# Design review of a minibinder against caffeoyl-CoA O-methyltransferase

The starting design is a 64-residue minibinder that lays two helices against its target, a flowering-plant caffeoyl-CoA O-methyltransferase. All structures and outcomes here come from computational predictions of the interface, and none is measured.

Target sequence: MTTFADEGQFLSMLLKLIYAKNTMEIGVYTGYSLLATALALPDDGKILAMDINRENYELGLPVIEKADVAHKIEFREGPALPVLDQMLEDKANHGSYDFIFVDADKDNYINYHKRLIDLVKVGGVIGYDNTLWNGSVAQPADAPMRKYVRYYRDFVMELNKALAADPRIEICMLPVGDGITLYRRIP

Starting design: SRRLMTRLIFELLEEQGRSGATPDEVMDFLVRLGRFNQAHPDDDAAVERFHDELMREIRALRDR

Modelled complex:
Amino acid sequence: MTTFADEGQFLSMLLKLIYAKNTMEIGVYTGYSLLATALALPDDGKILAMDINRENYELGLPVIEKADVAHKIEFREGPALPVLDQMLEDKANHGSYDFIFVDADKDNYINYHKRLIDLVKVGGVIGYDNTLWNGSVAQPADAPMRKYVRYYRDFVMELNKALAADPRIEICMLPVGDGITLYRRIP
Amino acid sequence: SRRLMTRLIFELLEEQGRSGATPDEVMDFLVRLGRFNQAHPDDDAAVERFHDELMREIRALRDR
Repeated sequence: MTTFADEGQFLSMLLKLIYAKNTMEIGVYTGYSLLATALALPDDGKILAMDINRENYELGLPVIEKADVAHKIEFREGPALPVLDQMLEDKANHGSYDFIFVDADKDNYINYHKRLIDLVKVGGVIGYDNTLWNGSVAQPADAPMRKYVRYYRDFVMELNKALAADPRIEICMLPVGDGITLYRRIP
Repeated sequence: SRRLMTRLIFELLEEQGRSGATPDEVMDFLVRLGRFNQAHPDDDAAVERFHDELMREIRALRDR
């Protein structure tokens, strides 16, 4: 669908313009964003990719290998929160990431923020993929929508509210693809 | 609209690349465009005019 192509193009352009090298991706799914990121990074670029299901990573791996970018990826199977907590115990990881992309369980996005803010560098960027169809967050609260769409809408709005109140970041919602909440860590 | 904003975002990023925007400037312009769109959800003409203003600022970066 054109939605995925637009998101991939956006990531490619953004990553090149901010000179990203050390990156993280939480949630691999079909591997589309992982491939797009790997292609956009310089040859010595790195991606720490996490997914609870190695099968998701394995699905896209043949294409990633054919594109000769698999060497940029270190894959970690399992829930991301324990990995992030362990990384925070090592001061060398603090402020070490240029770019982080989150395309995972939306009800955990606020929990990811609490950890990722300390891992991303000052000036670094985090993107939260909004998988809600048709920009439901822009709809009135009483607008008709399916129950699971409303469920995810509420979490995205809660995240955006919490991030807007966080003085350590600048944030916006970009309606590229199915929406990306994008923030930059500021001094 | 979503189609409009996708086009405006790509135009913005392309111009920033041509004009030598720094990473901080890239993010500043993206945040400014995104926030303006959120504040004017039903006024595409206003969003396009604001985008034109941003494009002029970005093009001016070439002269530094």

On binder helix 1, Ile9, Phe10 and Leu13 cover a largely hydrophobic target surface that includes Phe10, Met13, Leu17 and Leu174, while Arg2, Met5 and Thr6 meet the target loop from Pro175 to Asp178. Helix 2 runs from the target's Ile18 and Tyr19 across its strands, forming a salt bridge with Arg184 and hydrogen bonds to the backbone of Ile171 and Met173. Each step makes two binder replacements in the working design, the best one so far.

Step 1. P23Y with M27A is predicted to impair binding severely. Binder Pro23 rests on the target's Ile18 and Tyr19, and Met27 reaches its Val125, Leu182 and Arg184. The variant has no reliable pose, but tyrosine may crowd the first site while alanine leaves the second underfilled. The starting design stays.

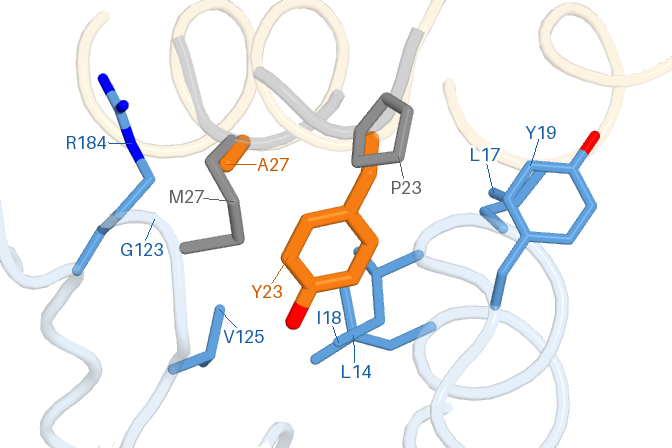
P23Y and M27A on the earlier pose near target Ile18, Tyr19, Val125 and Arg184, with old side chains gray, new ones orange and target residues blue. Here and below, any dashes link polar atoms that lie close in one sampled model; the text follows the consensus of the predictions, so the two can differ.

Step 2. With G17L and V26Q, computed binding goes far down. Binder Gly17 only grazes the target's Leu17, whereas Val26 packs against it. Glutamine may be too polar for that contact, though the variant cannot be placed with confidence and either replacement could be responsible.

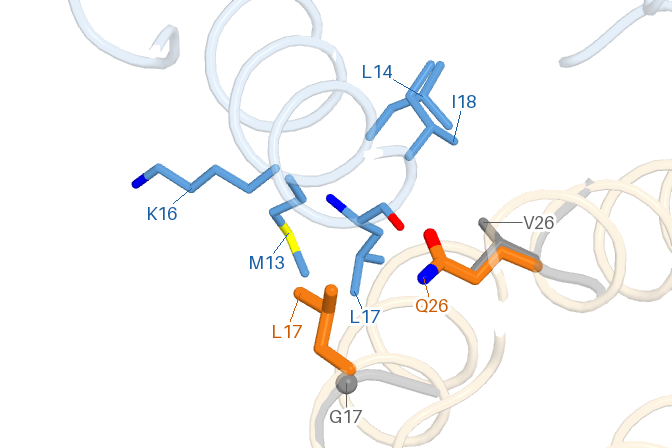
V26Q and G17L, overlaid on the earlier pose beside target Leu17 and Ile18.

Step 3. R2L and P23V rank much lower. Binder Arg2 forms a salt bridge with the target's Asp178 and a hydrogen bond to its Gly177 backbone, and a leucine side chain can make neither. Valine also removes the proline ring from the target's Ile18 and Tyr19. No dependable pose emerges.

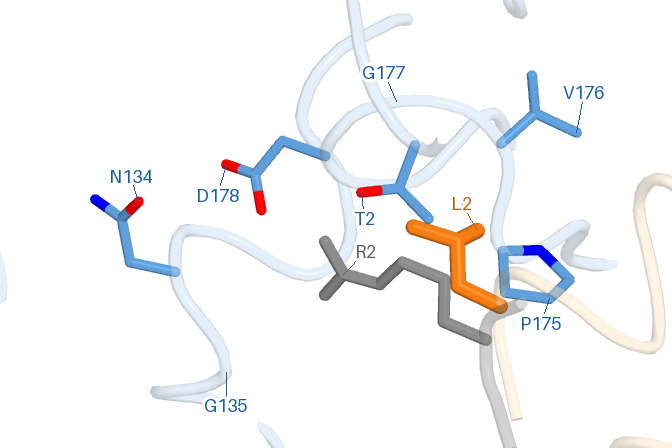
R2L beside target Pro175, Gly177 and Asp178.

Step 4. M5E with G34A is predicted to weaken binding greatly. Glutamate puts a charge where binder Met5 covers the target's Pro175. Gly34 lies beside the target strand from Cys172 to Leu174, where even a methyl group might not fit. Both explanations are tentative, since the pose is uncertain.

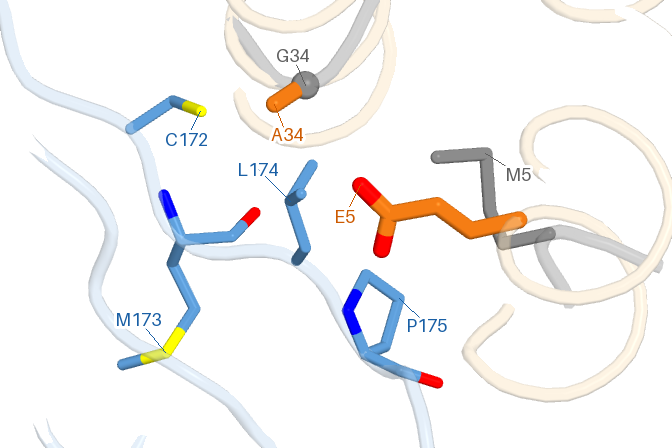
G34A and M5E, set on the earlier pose along target Cys172 to Pro175.

Step 5. With V31F and R35Q, predicted binding is improved. Binder Val31 packs only on the target's Cys172, but Phe31 spreads across Glu170, Ile171, Cys172, Leu182 and Arg184. Gln35 keeps the hydrogen bond that Arg35 makes to the target's Ile171 backbone. Binder Met27 gives up Leu182, and Asp28 gains a salt bridge to Arg184 while coming close to the like-charged Glu170. Fuller coverage of the strands by the ring is a plausible cause, although it is not tested alone. Both replacements enter the working design.

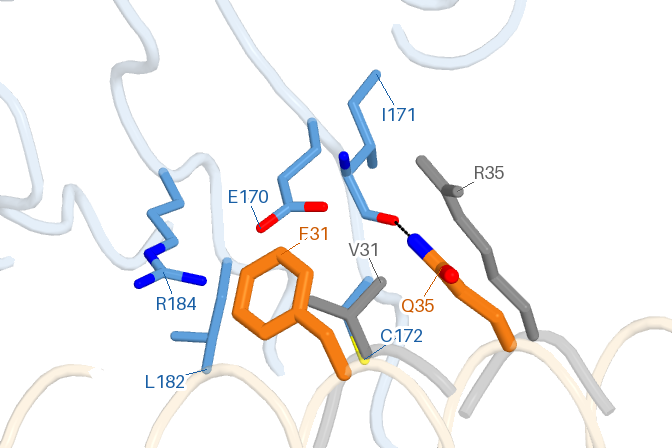
V31F and R35Q against target Glu170, Ile171, Cys172, Leu182 and Arg184.

Step 6. L13I and G34W send computed binding sharply down, and the working design stands. Binder Leu13 fits among the target's Phe10, Met13 and Leu17, and isoleucine branches closer to the backbone. Tryptophan at 34, like alanine before it, may obstruct the approach to the target strand. No trustworthy pose is available to confirm this.

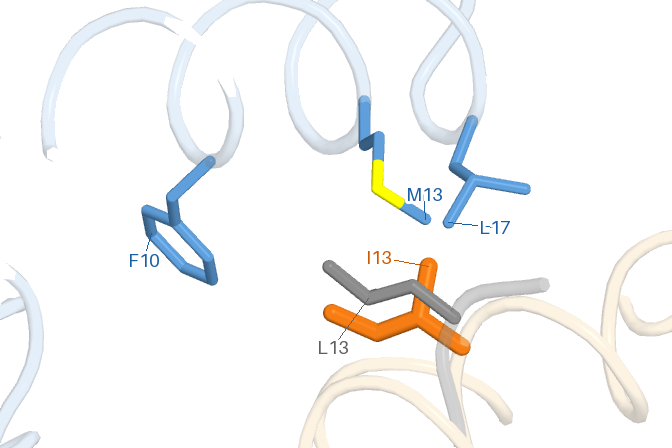
L13I among target Phe10, Met13 and Leu17.

Step 7. G17W with D24Y ranks far lower. Binder Trp17 packs on the target's Leu17, and Tyr24 lies against its Arg184, retaining a backbone hydrogen bond. However, the salt bridges from binder Asp24 and Asp28 to Arg184 both disappear, as does the contact of Arg2 with the target's Pro175. The added packing apparently cannot replace the charge pairing.

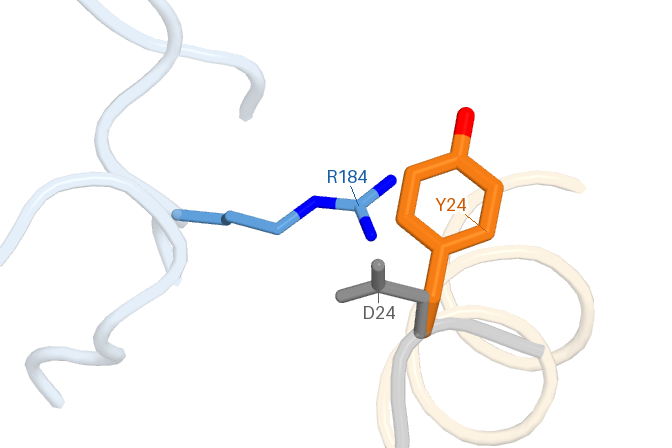
D24Y next to target Arg184.

Step 8. For L13K and Q38D, predicted binding is heavily reduced. Lysine brings a charge into the hydrophobic site of binder Leu13, and aspartate shortens and charges the side chain that rests on the target's Met173. Either could be costly to shield from water, but the model settles on no clear pose.

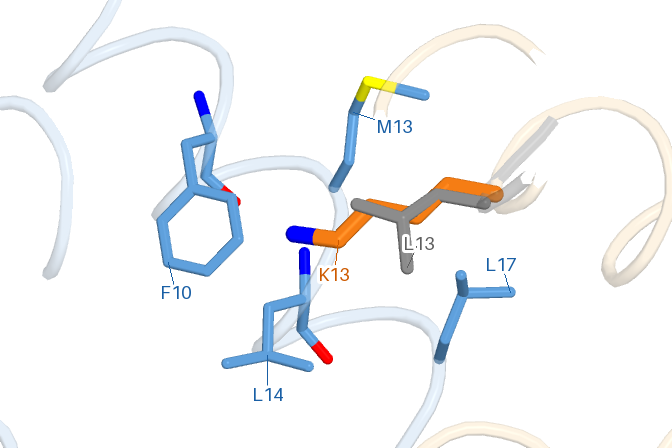
L13K, superposed on the earlier pose near target Phe10, Met13 and Leu17.

Step 9. P23M and L30V are predicted to impair binding substantially. Binder Leu30 spans the target's Phe10 and Leu174, which the shorter valine may fail to reach. Methionine trades the rigid proline near the start of helix 2 for a flexible chain. The variant's placement is unresolved.

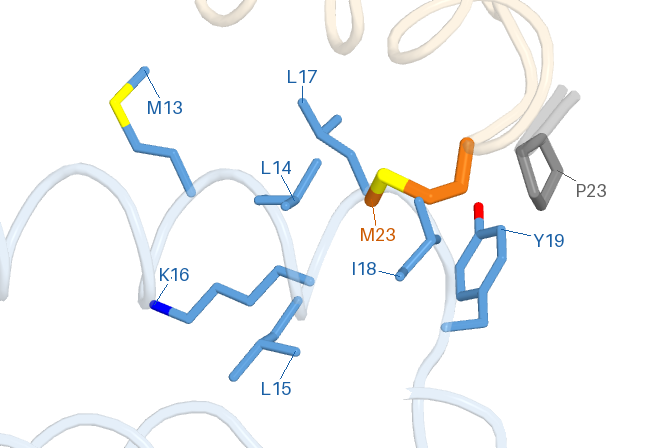
P23M on the earlier pose, near target Leu17, Ile18 and Tyr19.

Step 10. Computed binding falls steeply with L13M and F31R. Methionine keeps binder position 13 hydrophobic but changes its shape. Arginine removes the Phe31 ring from the target strands and could put positive charge near the target's Arg184. That looks the harsher change, though there is no reliable pose to judge by.

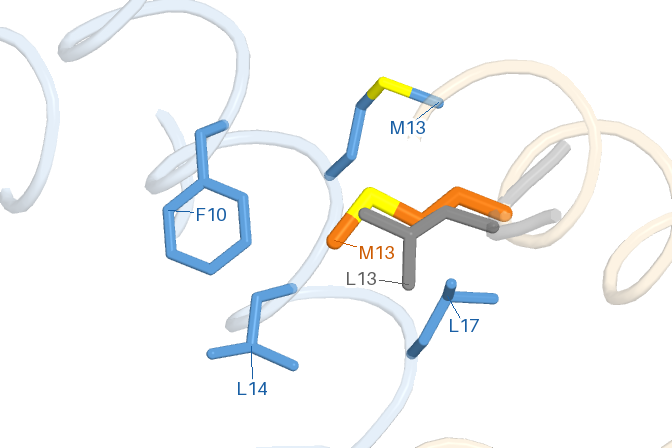
L13M, laid over the earlier pose beside target Phe10, Met13 and Leu17.

Step 11. F10N and V26I rank well below the working design. Binder Phe10 lies along the target helix at Asp6, Gln9, Phe10 and Met13, a surface that small, polar asparagine would cover poorly. Isoleucine enlarges Val26 where it meets the target's Leu17 and Ile18. The binder's position becomes uncertain.

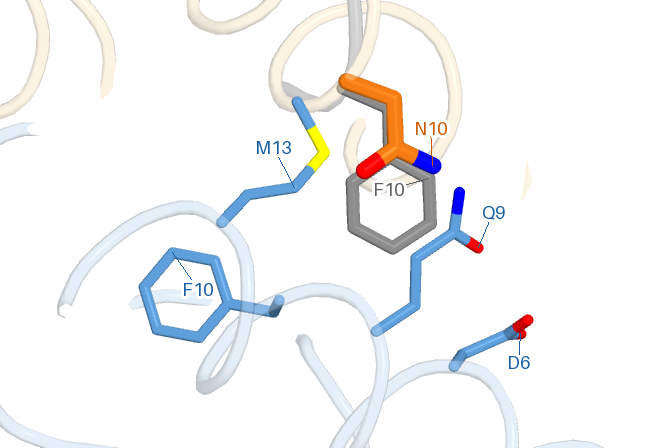
F10N facing target Asp6, Gln9, Phe10 and Met13.

Step 12. With F10L and F31V, predicted binding is greatly reduced. The binder shifts: its Leu10 now packs on the target's Leu39, its Val31 only brushes Leu59 and Val63, and its Asp28 loses the salt bridge to Arg184. Since the starting design holds the original site with Val31, the shift may reflect losing both aromatic rings together.

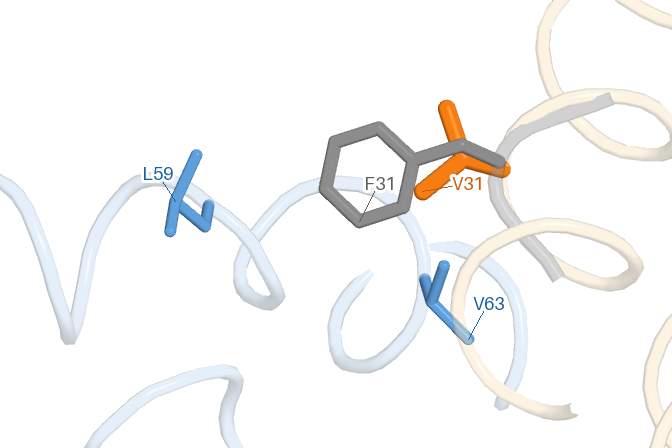
F31V near target Leu59 and Val63, with the old binder laid onto the new pose.

Step 13. I9L with L30F is predicted to weaken binding markedly. Binder Ile9 and Leu30 both pack on the target's Phe10 and Leu174, approaching from different helices. The replacements are still hydrophobic, so this shared site may be sensitive to shape, although no convincing pose shows how.

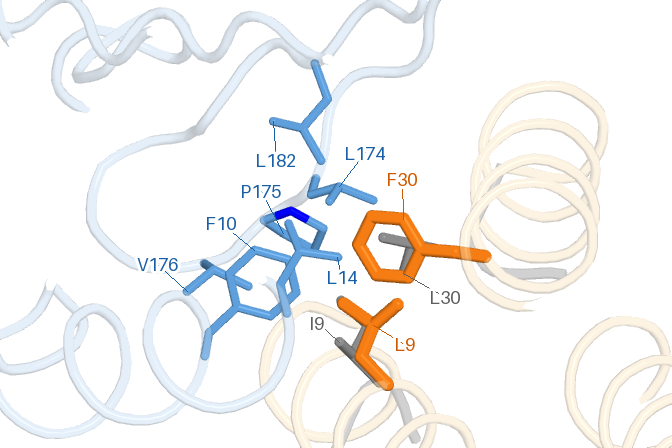
L30F and I9L around target Phe10 and Leu174.

Step 14. R2Y and P23L rank far lower. Tyrosine can donate a hydrogen bond but lacks the charge with which binder Arg2 pairs with the target's Asp178. Leucine again displaces the proline from the target's Ile18 and Tyr19. The pose is doubtful, and the two effects cannot be separated.

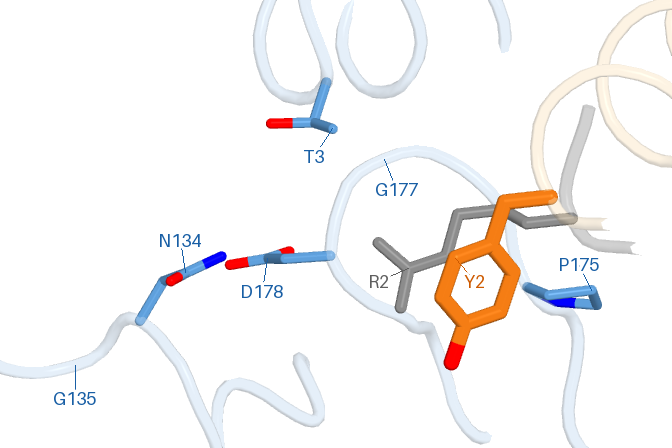
R2Y near target Pro175, Gly177 and Asp178.

Step 15. Computed binding goes down a long way with F10G and M27Y. Glycine strips the binder's ring from the target helix and tends to destabilize helices. Tyrosine is broader and stiffer than Met27, which now fits among the target's Ile18, Val125 and Arg184. The prediction offers no firm placement.

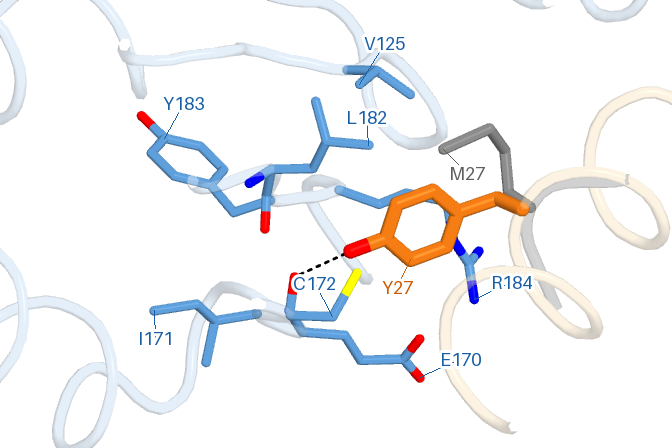
M27Y near target Val125, Leu182 and Arg184.

Step 16. I9Y with P23I is predicted to impair binding strongly, again without a credible pose. Tyrosine may overfill the space binder Ile9 occupies against the target's Phe10 and Leu174. Every variant so far lacking Pro23 has fared badly, which suggests a role for its compact ring, though each carries a second replacement.

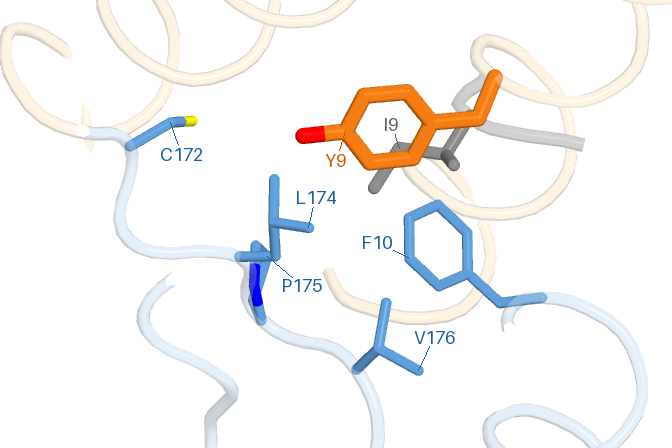
I9Y beside target Phe10, Leu174 and Val176.

Step 17. Q16M and G17R are predicted to strengthen binding. Binder Gln16 has no consistent target contact, while Met16 lightly touches the target's Leu17. Arg17 packs on that same leucine, probably using its hydrocarbon stem while its charge stays in water. Binder Asp28 also no longer sits close to the target's Glu170. Leucine and tryptophan at 17 fared poorly with other partners, so filling this position does not by itself explain the gain. Both replacements are carried forward.

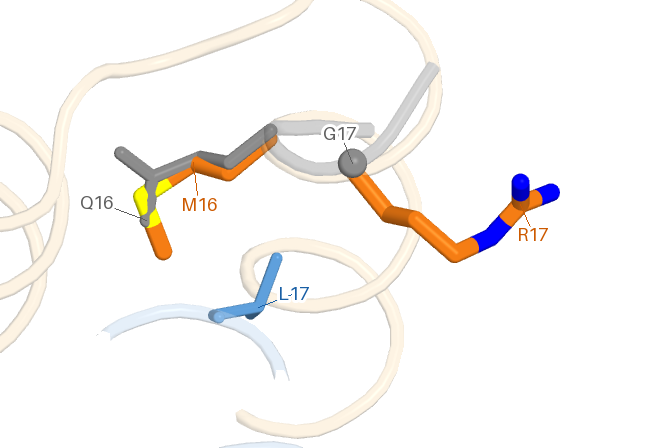
G17R and Q16M beside target Leu17.

Step 18. F10L with D24Y ranks lower, and the working design is kept. Binder Leu10 still meets the target's Gln9 and Phe10 but loses Asp6 and Met13. Tyr24 exchanges the salt bridge to the target's Arg184 for packing and a backbone hydrogen bond. Binder Leu30 loses its hold on the target's Phe10 and Leu174. New contacts from binder Thr6 to target Asp6, and from Phe31 to Tyr183, apparently do not compensate.

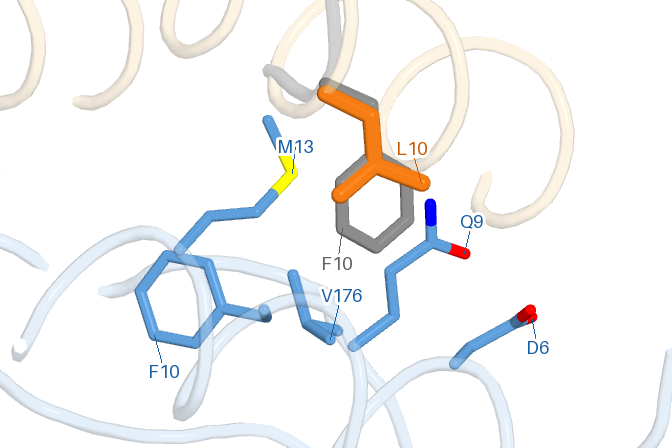
F10L near target Asp6, Gln9, Phe10 and Met13.

The best design overall comes from step 17 and carries Q16M, G17R, V31F and R35Q. It ranks far higher than the start and has a confidently predicted interface.

Final design: SRRLMTRLIFELLEEMRRSGATPDEVMDFLFRLGQFNQAHPDDDAAVERFHDELMREIRALRDR

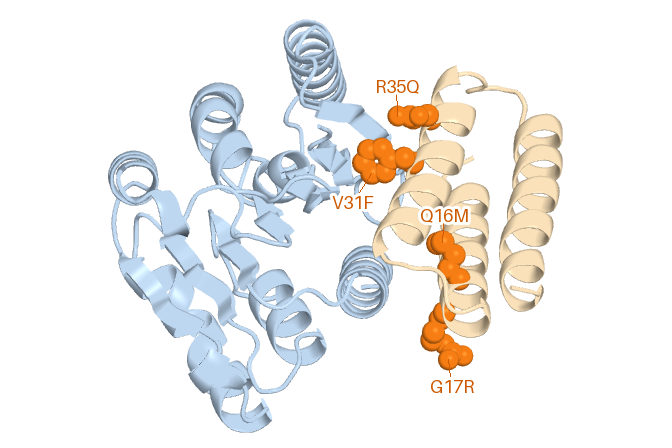
The final complex, with the target pale blue, the binder pale orange and side chains that differ from the start as orange spheres.

For this target, the predictions favor a closely fitted hydrophobic center: binder Ile9, Leu13, Val26, Met27 and Leu30 over the target's Phe10, Met13, Leu17, Ile18, Val125 and Leu174. They favor an aromatic ring at binder position 10 against the target helix and another at 31 across the strands. Met5 covers the target's Pro175, Pro23 caps Ile18 and Tyr19, and the long Met16 and Arg17 border Leu17.

Around that center, the favored arrangement pairs binder Arg2 with the target's Asp178, and binder Asp24 and Asp28 with its Arg184. Binder Thr6 and Gln35 hydrogen-bond to the target backbone, Gln38 rests on Met173, and Gly34 leaves room for the strand.

The predictions argue against putting polar or charged groups in the center, shrinking either aromatic ring, breaking the salt bridges, replacing Pro23 or enlarging Gly34. Even conservative hydrophobic replacements appear in variants that rank far lower. Because every step changes two residues, these preferences at single positions remain inferences.